# Substitutions in a nanobody against an ABM domain-containing protein

The target is an ABM domain-containing protein, or possibly one domain of it: MYVIVWEYEVRAGAAAAFERLYGADGGWAALFRRHPGYLGTELLGDAQAPGRYLTIDRWRSPAEYQACLAAARADYATLDAEGDALTLHERCLGRFRAPD

The starting binder is a nanobody (VHH) of 125 residues: QLQLQESGPGLVKPSETLSLTCTVSGGKVSTRGGYWGWIRQPPGKGLEWIGHIDEFGNTKYNPSLENRVTISVDTSKNQFSLKLSSVTAADTAVYYCARSFDEEDMRSASYVDYRGQGTLVTVSS

The predicted pose of the binder on its target:
């Protein structure tokens, strides 16, 4: 299992829209679910810092994640632009393998 | 809408370092997914992939250039850069910065999802 963790700082007033887009039932998850190897996304809000979020994206393999990006490139670009408008900052915290 | 713009000196002396910056607007260089890279076109020749950096910061370079190439990202300025050391006349080309969601398209220099207008760099004494 391949896991990617992203950190976001969300603009004031944008939390509801961000949670709708990045949550487990949102537009990102709907896009990824159409492709092989997607296992799900968790969206976590920081209990101590309003506006700070993590996404934990789970994939069967790195190759399946990369194939999804290539196959979905137009839809990916549309969602990426929508998400960019909702956030001040975003960065990768890391990519992980789940031990067997 | 995401836009890419190259900047840097258009004239570089032989043996010096070619240094270019790509400014990203309408998006974040730190965004998830895809590849940020450099391609070039020497006069009268096809496009050549120089190298790229992925969303995690890992770089890959064209083997013919790899000892001379550095690609880096500056998230605070929303830019990524190219340094090519020890240049010769053979490095004269139009240089493009690019983004692709497909690593193989970037490496083949065939199709990229976004590309700058290009900047001519001439290596001459």
């Amino acid at each position: 299992m391949y896991v990617i963790v992203w950190e976001y700082e969300v603009r004031a007033g944008a939390a509801a829209a961000f949670e709708r887009l990045y949550g487990a039932d949102g537009g990102w998850a709907a896009l990824f679910r159409r492709h092989p190897g997607y296992l799900g996304t968790e969206l976590l809000g920081d209990a101590q810092a309003p506006g700070r979020y993590l996404t934990i994206d789970r994939w069967r393999s790195p190759a399946e994640y990369q194939a999804c990006l290539a196959a979905a490139r137009a839809d990916y670009a549309t969602l990426d632009a929508e998400g960019d408008a909702l956030t001040l900052h975003e960065r990768c915290l890391g990519r992980f393998r789940a031990p067997d | 809408q995401l836009q890419l713009q190259e900047s840097g000196p258009g004239l570089v002396k032989p043996s010096e370092t070619l240094s270019l910056t790509c400014t990203v607007s309408g998006g974040k260089v730190s965004t998830r997914g895809g590849y940020w890279g450099w391609i070039r076109q020497p006069p009268g020749k096809g496009l050549e992939w120089i190298g790229h950096i992925d969303e995690f910061g890992n770089t890959k370079y064209n083997p013919s250039l790899e000892n001379r190439v550095t690609i880096s990202v500056d998230t605070s300025k929303n830019q990524f850069s190219l340094k090519l050391s020890s240049v010769t006349a053979a490095d004269t080309a139009v240089y493009y910065c690019a983004r692709s969601f497909d690593e193989e398209d970037m490496r083949s220099a065939s199709y990229v999802d976004y590309r700058g207008q290009g900047t001519l760099v001439t290596v001459s004494s």

Residues are numbered sequentially along each chain, without an antibody numbering scheme. Nothing here is measured: all structures and outcomes are computed predictions.

The site spans strands and helices of the target. It includes aromatic residues such as Trp6, Tyr65 and Tyr76, acids such as Asp57, Asp80, Asp84 and Glu90, and the basic Arg73 and Arg95. All three of the nanobody's binding loops, CDR1 to CDR3, meet this surface. Each step ranks one substitution against the working design, meaning the best variant so far.

## Step 1: R32I

The R32I variant should bind the target far less tightly than the starting design. In CDR1, Arg32 lies against the target's Trp6, Trp28 and Phe32, forms a salt bridge with Asp57, and hydrogen bonds through its backbone to Tyr76. The variant cannot be placed reliably on the target. Isoleucine is short, branched and uncharged, so it probably reaches the rings poorly and leaves the acid without a partner.

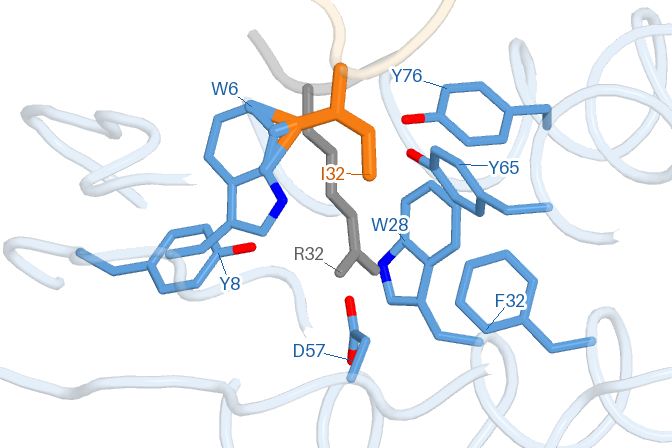
R32I, with the old side chain in gray, the new one in orange, and target residues including Trp6, Trp28, Phe32 and Asp57 in blue. Each close-up shows one of several predicted models, with close polar atoms joined by dashes; the text counts only contacts that most of the models share.

## Step 2: S30G

For S30G, the predicted binding verdict is unfavorable. Ser30 in CDR1 hydrogen bonds to the backbone of target Glu90. Glycine has no hydroxyl to make that bond and may also loosen the loop, although the variant's modelled complex is too uncertain to confirm this. Serine stays.

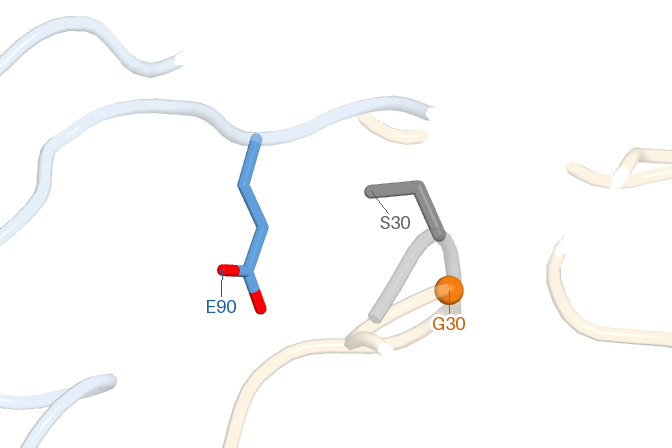
S30G beside target Glu90.

## Step 3: K28Y

Following K28Y, predicted affinity falls sharply relative to the working design. Lys28 in CDR1 forms a salt bridge with target Asp84, hydrogen bonds to Thr87 and to the backbones of both residues, and rests against Leu88 and Glu90. No dependable arrangement emerges for tyrosine. A rigid, neutral ring is probably a poor replacement for a flexible chain whose charged tip can serve several oxygens at once.

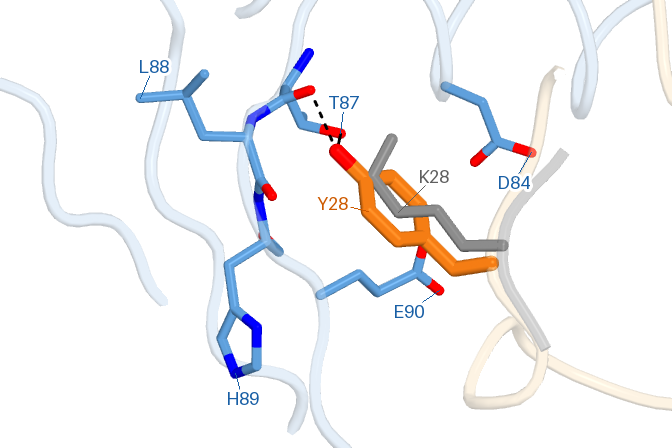
K28Y with target Asp84, Thr87, Leu88, His89 and Glu90.

## Step 4: R32W

For R32W, the computed call is much worse. Tryptophan might seem a natural match for the target rings around binder Arg32, but the variant has no well-defined binding position. The likely difficulty is that a broad indole needs a differently shaped space and offers no charge to target Asp57.

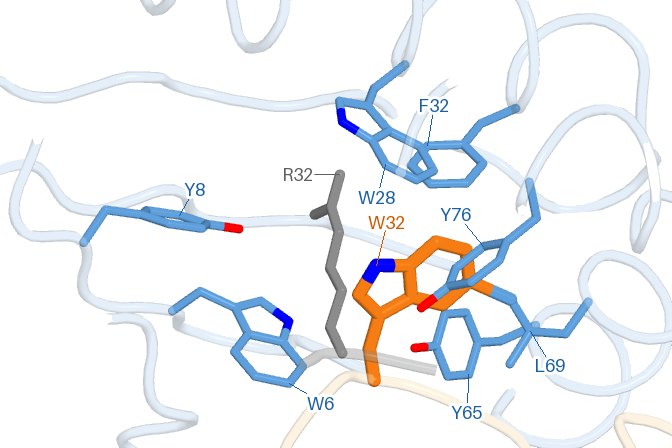
R32W among target residues including Trp6, Trp28, Phe32 and Tyr76.

## Step 5: E55G

If the binder acquires E55G, the complex is expected to be much less stable. Glu55 in CDR2 sits against target Trp6 and Tyr65 and hydrogen bonds to the latter, showing that a charged residue can contribute packing as well as polar contacts. The variant's contacts are uncertain, but glycine removes the whole side chain and presumably gives up both roles.

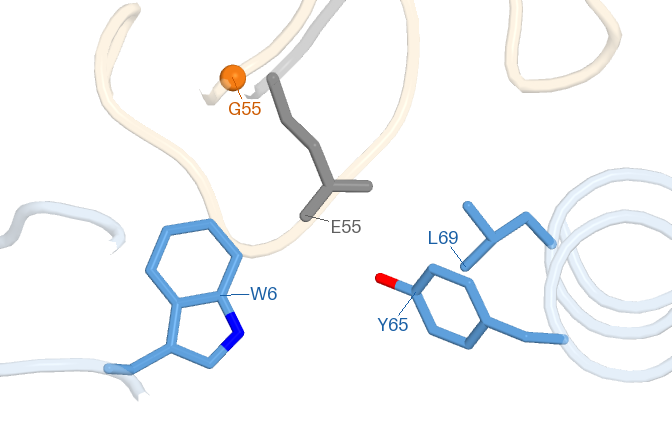
E55G near target Trp6, Tyr65 and Leu69.

## Step 6: F101G

Carrying F101G, the binder is severely impaired in predicted binding. Phe101 in CDR3 covers a helical patch formed by target Arg73, Tyr76 and Ala77. Without the ring, the nanobody has no convincing placement, plausibly because it loses that packing and gains loop flexibility. The starting sequence is still the working design.

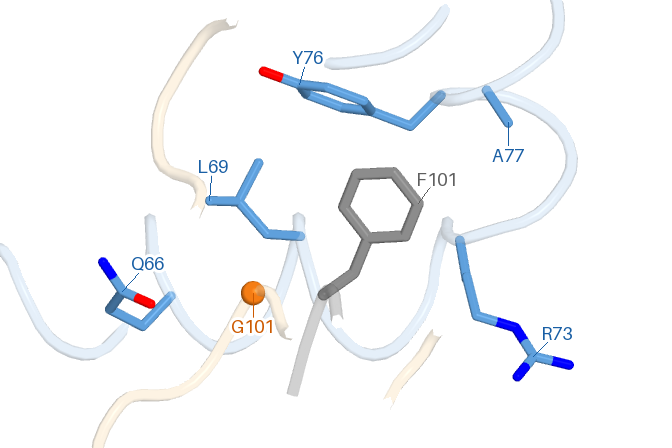
F101G facing target residues including Arg73, Tyr76 and Ala77.

## Step 7: Y35F

The Y35F variant should bind more tightly than the working design. Tyr35 in CDR1 only grazes target Gln66, and phenylalanine does the same, so the contacts do not explain the gain. One possibility is that the hydroxyl is poorly accommodated in the complex. Y35F is carried forward.

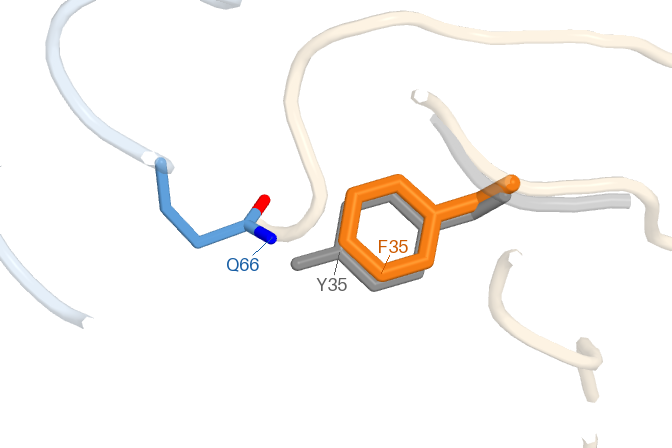
Y35F beside target Gln66.

## Step 8: Y114E

For Y114E, the modelled verdict is strongly unfavorable against the working design, which now contains Phe35. Tyr114 in CDR3 makes only marginal contact with target Ala77, and the variant's placement is unresolved. So slight a contact cannot account for the loss. The ring may support the loop's shape, or the added negative charge may be unwelcome.

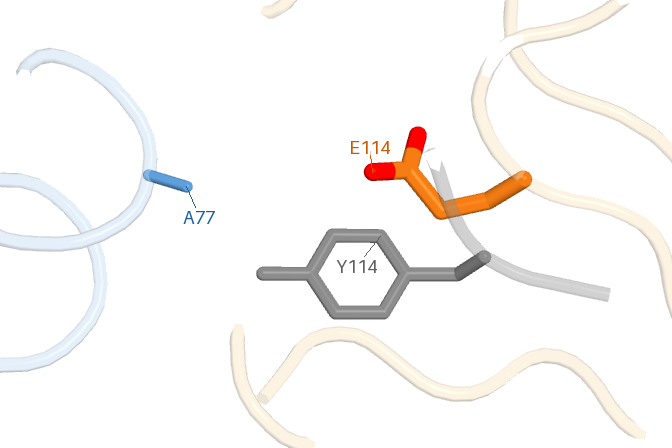
Y114E beside target Ala77.

## Step 9: R99Q

Predicted affinity decreases greatly after R99Q. Arg99 in CDR3 forms a salt bridge with target Asp80. Glutamine can hydrogen bond, but it is shorter and neutral. The variant yields no trustworthy complex, and loss of the charge pair is the simplest interpretation.

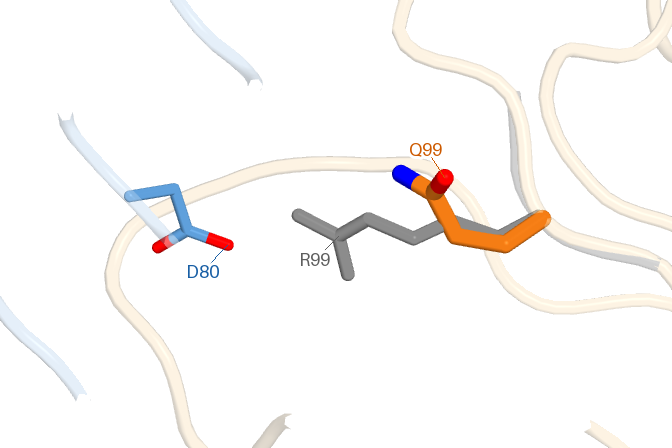
R99Q near target Asp80, with the variant laid onto the earlier design's pose.

## Step 10: R32K

The predicted call on R32K is far worse. Like Arg32, the binder's new lysine pairs with target Asp57 and lies against Trp6 and Trp28. It adds packing on Tyr76 and a hydrogen bond to Tyr8, while the Phe32 contact and the backbone hydrogen bond to Tyr76 disappear. Positive charge alone therefore seems insufficient. Arginine's longer reach and flat guanidinium group probably fit these aromatic surroundings better than lysine's compact tip.

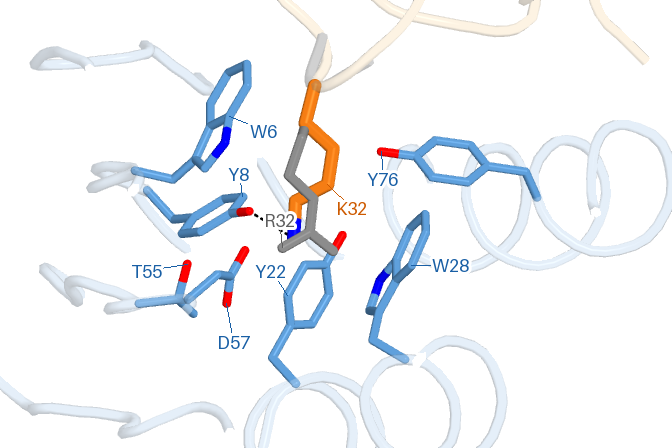
R32K with target residues including Trp6, Tyr8, Trp28, Asp57 and Tyr76.

## Step 11: F101E

With F101E, the complex is predicted to be far less stable. Glutamate could in principle pair with target Arg73, but no reliable structure supports that idea. As with glycine at this position, the binder gives up the ring that covers target Arg73, Tyr76 and Ala77. Taking a carboxylate out of water there may add a further cost.

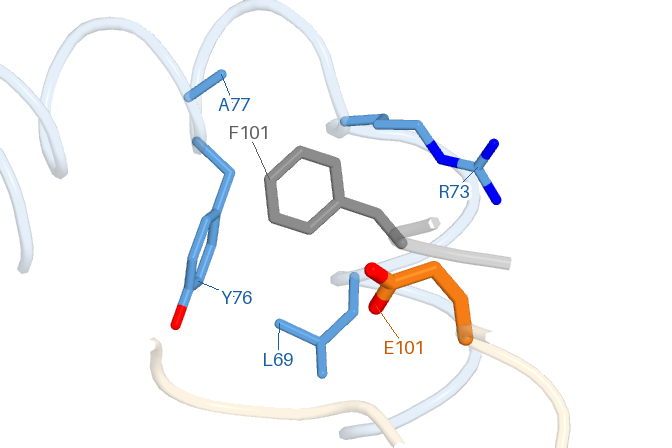
F101E facing target Leu69, Arg73, Tyr76 and Ala77.

## Step 12: F56P

Carrying F56P, the binder is heavily impaired in modelled binding. Phe56 in CDR2 contacts Ile4, Cys92 and Arg95 on the target's strands, whereas proline retains only Arg95.

The change also spreads. Binder Glu55 loses its packing and hydrogen bond with target Tyr65, and binder Arg32 loses target Phe32. In exchange, Glu55 pairs with target Arg95, Arg32 hydrogen bonds to target Tyr8, and binder Phe35 settles against target Gln66. These gains apparently cannot offset the missing ring and the constraint that proline places on the backbone.

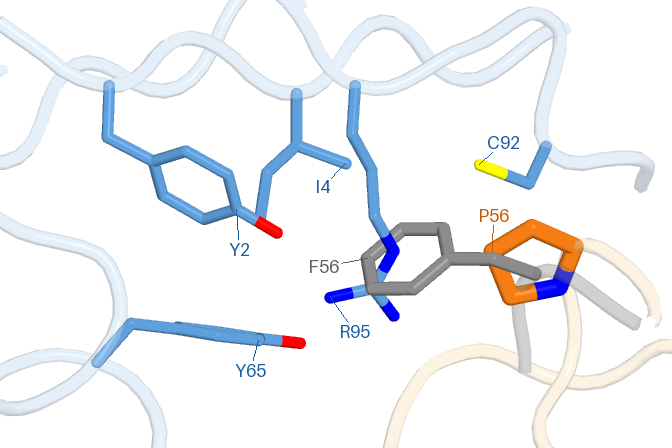
F56P with target residues including Ile4, Tyr65, Cys92 and Arg95.

## Step 13: D105L

The D105L variant should bind much more weakly than the working design. Asp105 in CDR3 forms a salt bridge with target Arg73, which leucine cannot do, and the variant's binding geometry is uncertain. Binder Asp113 pairs with the same arginine, but the result suggests that this does not make Asp105 dispensable.

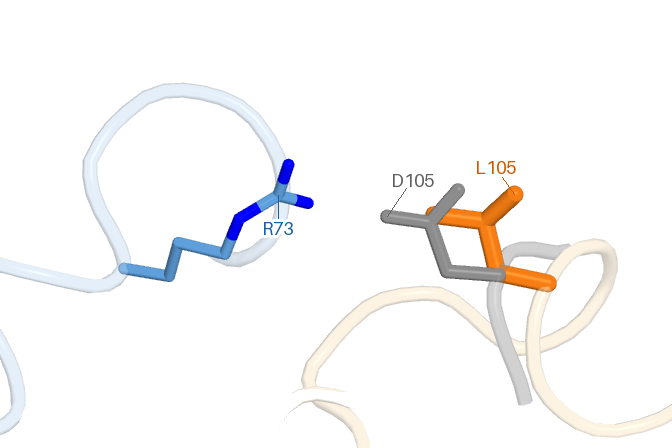
D105L beside target Arg73.

## Step 14: G33Y

Turning to G33Y, the computed verdict is very unfavorable. Gly33 in CDR1 lies at the edge of contact with target Trp6, Tyr65, Leu69 and Tyr76. That can look like a space to fill, yet the tyrosine variant finds no credible fit. There may be too little room for a ring, or the loop may need a backbone shape that glycine adopts most easily.

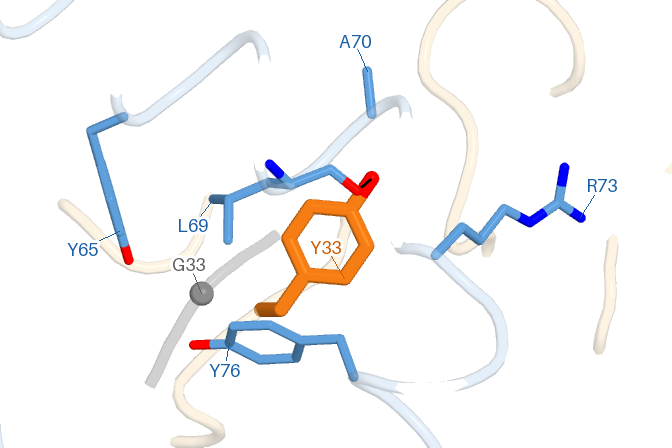
G33Y among target Tyr65, Leu69, Ala70, Arg73 and Tyr76.

## Step 15: F101Y

Following F101Y, predicted affinity increases over the working design. Tyrosine covers target Arg73, Tyr76 and Ala77 just as phenylalanine does, preserving the ring that glycine and glutamate lack. Its hydroxyl may suit the polar surroundings of the patch, although the unchanged contacts give no direct reason for the gain. F101Y joins Y35F in the working design.

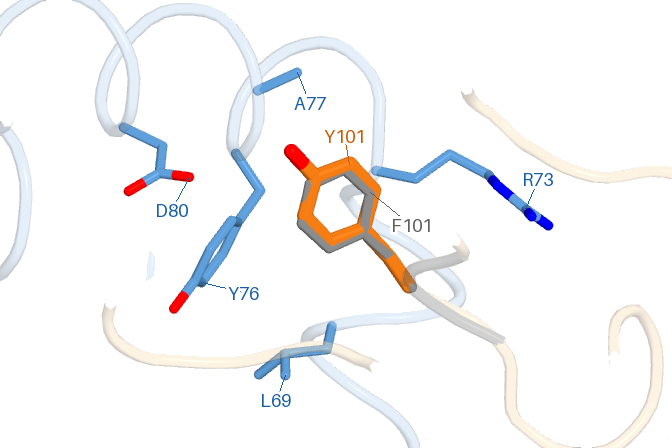
F101Y with target Leu69, Arg73, Tyr76, Ala77 and Asp80.

## Step 16: N58D

For N58D, the modelled call is better. Asn58 in CDR2 scarcely reaches target Arg95, while aspartate forms a salt bridge with it. Elsewhere, binder Lys28 gains packing against target Asp84. The benefit probably comes from adding a complementary charge with almost no change in size. The working design now carries Y35F, N58D and F101Y.

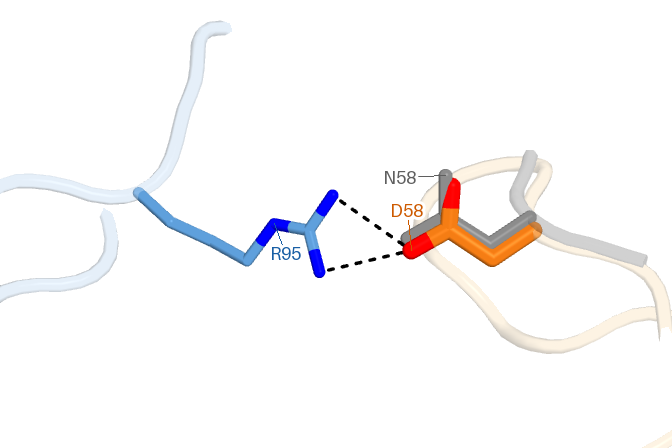
N58D beside target Arg95.

## Step 17: S30M

If the binder takes on S30M, the complex is expected to be less stable. The hydrogen bond from Ser30 to the backbone of target Glu90 gives way to glancing methionine contacts with target Trp6 and Glu90.

Neighbors in CDR1 readjust. Lys28 gains a salt bridge with target Asp84 but stops packing on Glu90. Thr31 trades its packing on target Asp80 and hydrogen bond to Asp84 for packing on Glu90, and the Arg32 backbone gains a hydrogen bond to that same glutamate. Since glycine and methionine both rank lower, serine's small, hydrogen-bonding side chain appears to be what matters.

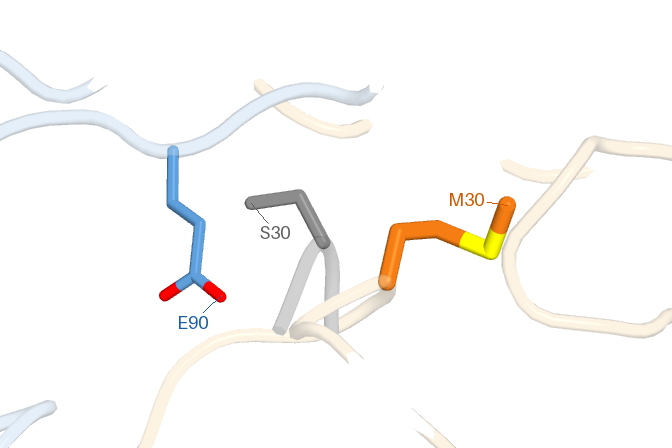
S30M beside target Glu90.

## Step 18: R32Q

With R32Q, the binder's predicted binding is greatly impaired. Glutamine keeps the packing on target Trp6 and the backbone hydrogen bond to Tyr76, and adds a hydrogen bond to Trp6. It loses arginine's contacts with target Trp28 and Phe32 and the salt bridge with Asp57. Taken with isoleucine, tryptophan and lysine, this suggests that the position needs reach, flatness and positive charge together.

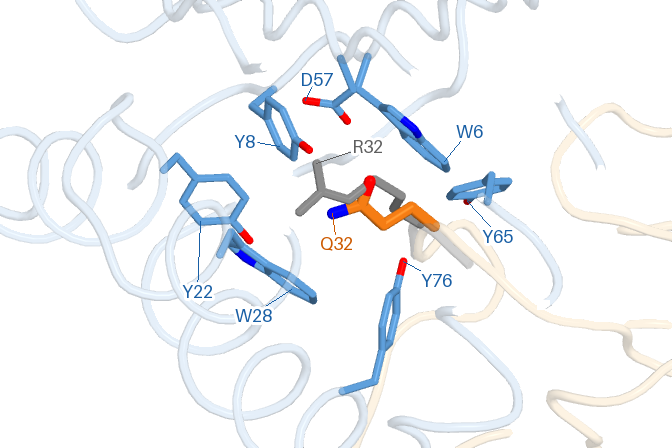
R32Q with target residues including Trp6, Trp28, Asp57 and Tyr76.

## Step 19: K28S

The K28S variant should bind far less tightly than the working design. Here binder Lys28 hydrogen bonds with target Asp84 and Thr87 and lies along Asp84, Leu88 and Glu90, but it also sits near the like charge of target Arg11. Serine removes that possible repulsion while only brushing Asp84 and Glu90. The lysine's network seems to be worth much more than the repulsion costs, and Lys28 stays.

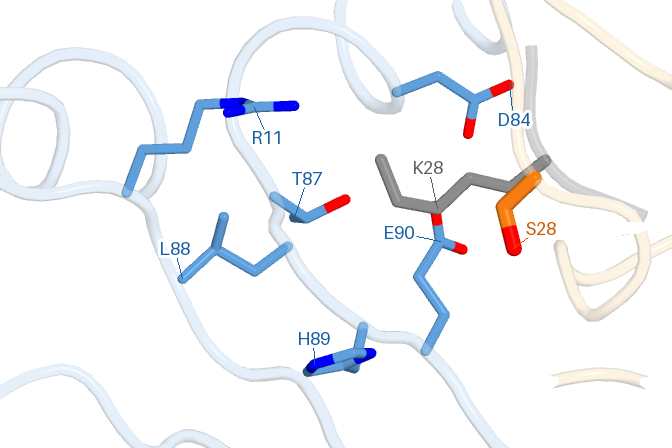
K28S with target residues including Arg11, Asp84, Thr87 and Glu90.

## The resulting design

The best design in the series carries Y35F, N58D and F101Y. It ranks far above the start in predicted binding, and its interface is modelled with confidence.

Its sequence is: QLQLQESGPGLVKPSETLSLTCTVSGGKVSTRGGFWGWIRQPPGKGLEWIGHIDEFGDTKYNPSLENRVTISVDTSKNQFSLKLSSVTAADTAVYYCARSYDEEDMRSASYVDYRGQGTLVTVSS

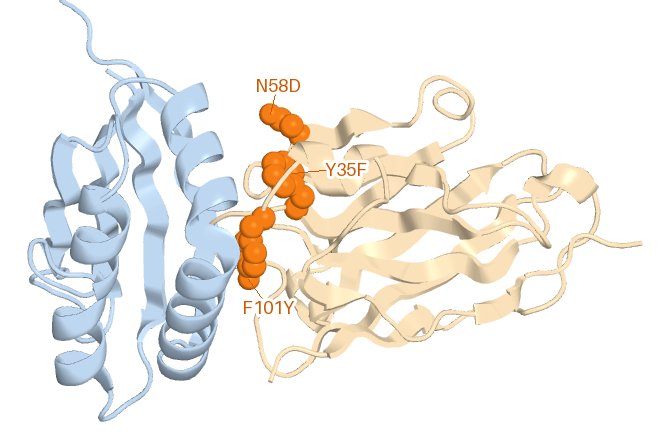
The whole final complex, with the target in pale blue, the binder in pale orange, and the Y35F, N58D and F101Y side chains as orange spheres.

## What this target wants from a binder

In CDR1, the predictions favor arginine at position 32, where it meets both the target's aromatic cluster and Asp57. Even lysine is a poor substitute. They also favor lysine at 28 for the oxygens of target Asp84 and Thr87, serine at 30 for the backbone of target Glu90, and glycine at 33. Phenylalanine is preferred to tyrosine at 35, for reasons the contacts leave open.

In CDR2, the preferred residues are glutamate at 55 against target Trp6 and Tyr65, phenylalanine at 56 on the target's strands, and aspartate at 58 opposite target Arg95. In CDR3, they are arginine at 99 for target Asp80 and an aromatic ring at 101, with tyrosine the best of those tried. The binder's Asp102, Asp105 and Asp113 all pair with target Arg73 in the final model, although only Asp105 is tested by substitution.

The predictions argue against removing interface rings, neutralizing paired charges, adding a bulky ring at 33, or replacing Tyr114 with an acid merely because it makes little contact. They favor keeping the central contacts intact and making small, shape-preserving adjustments to hydroxyl groups and charge around them.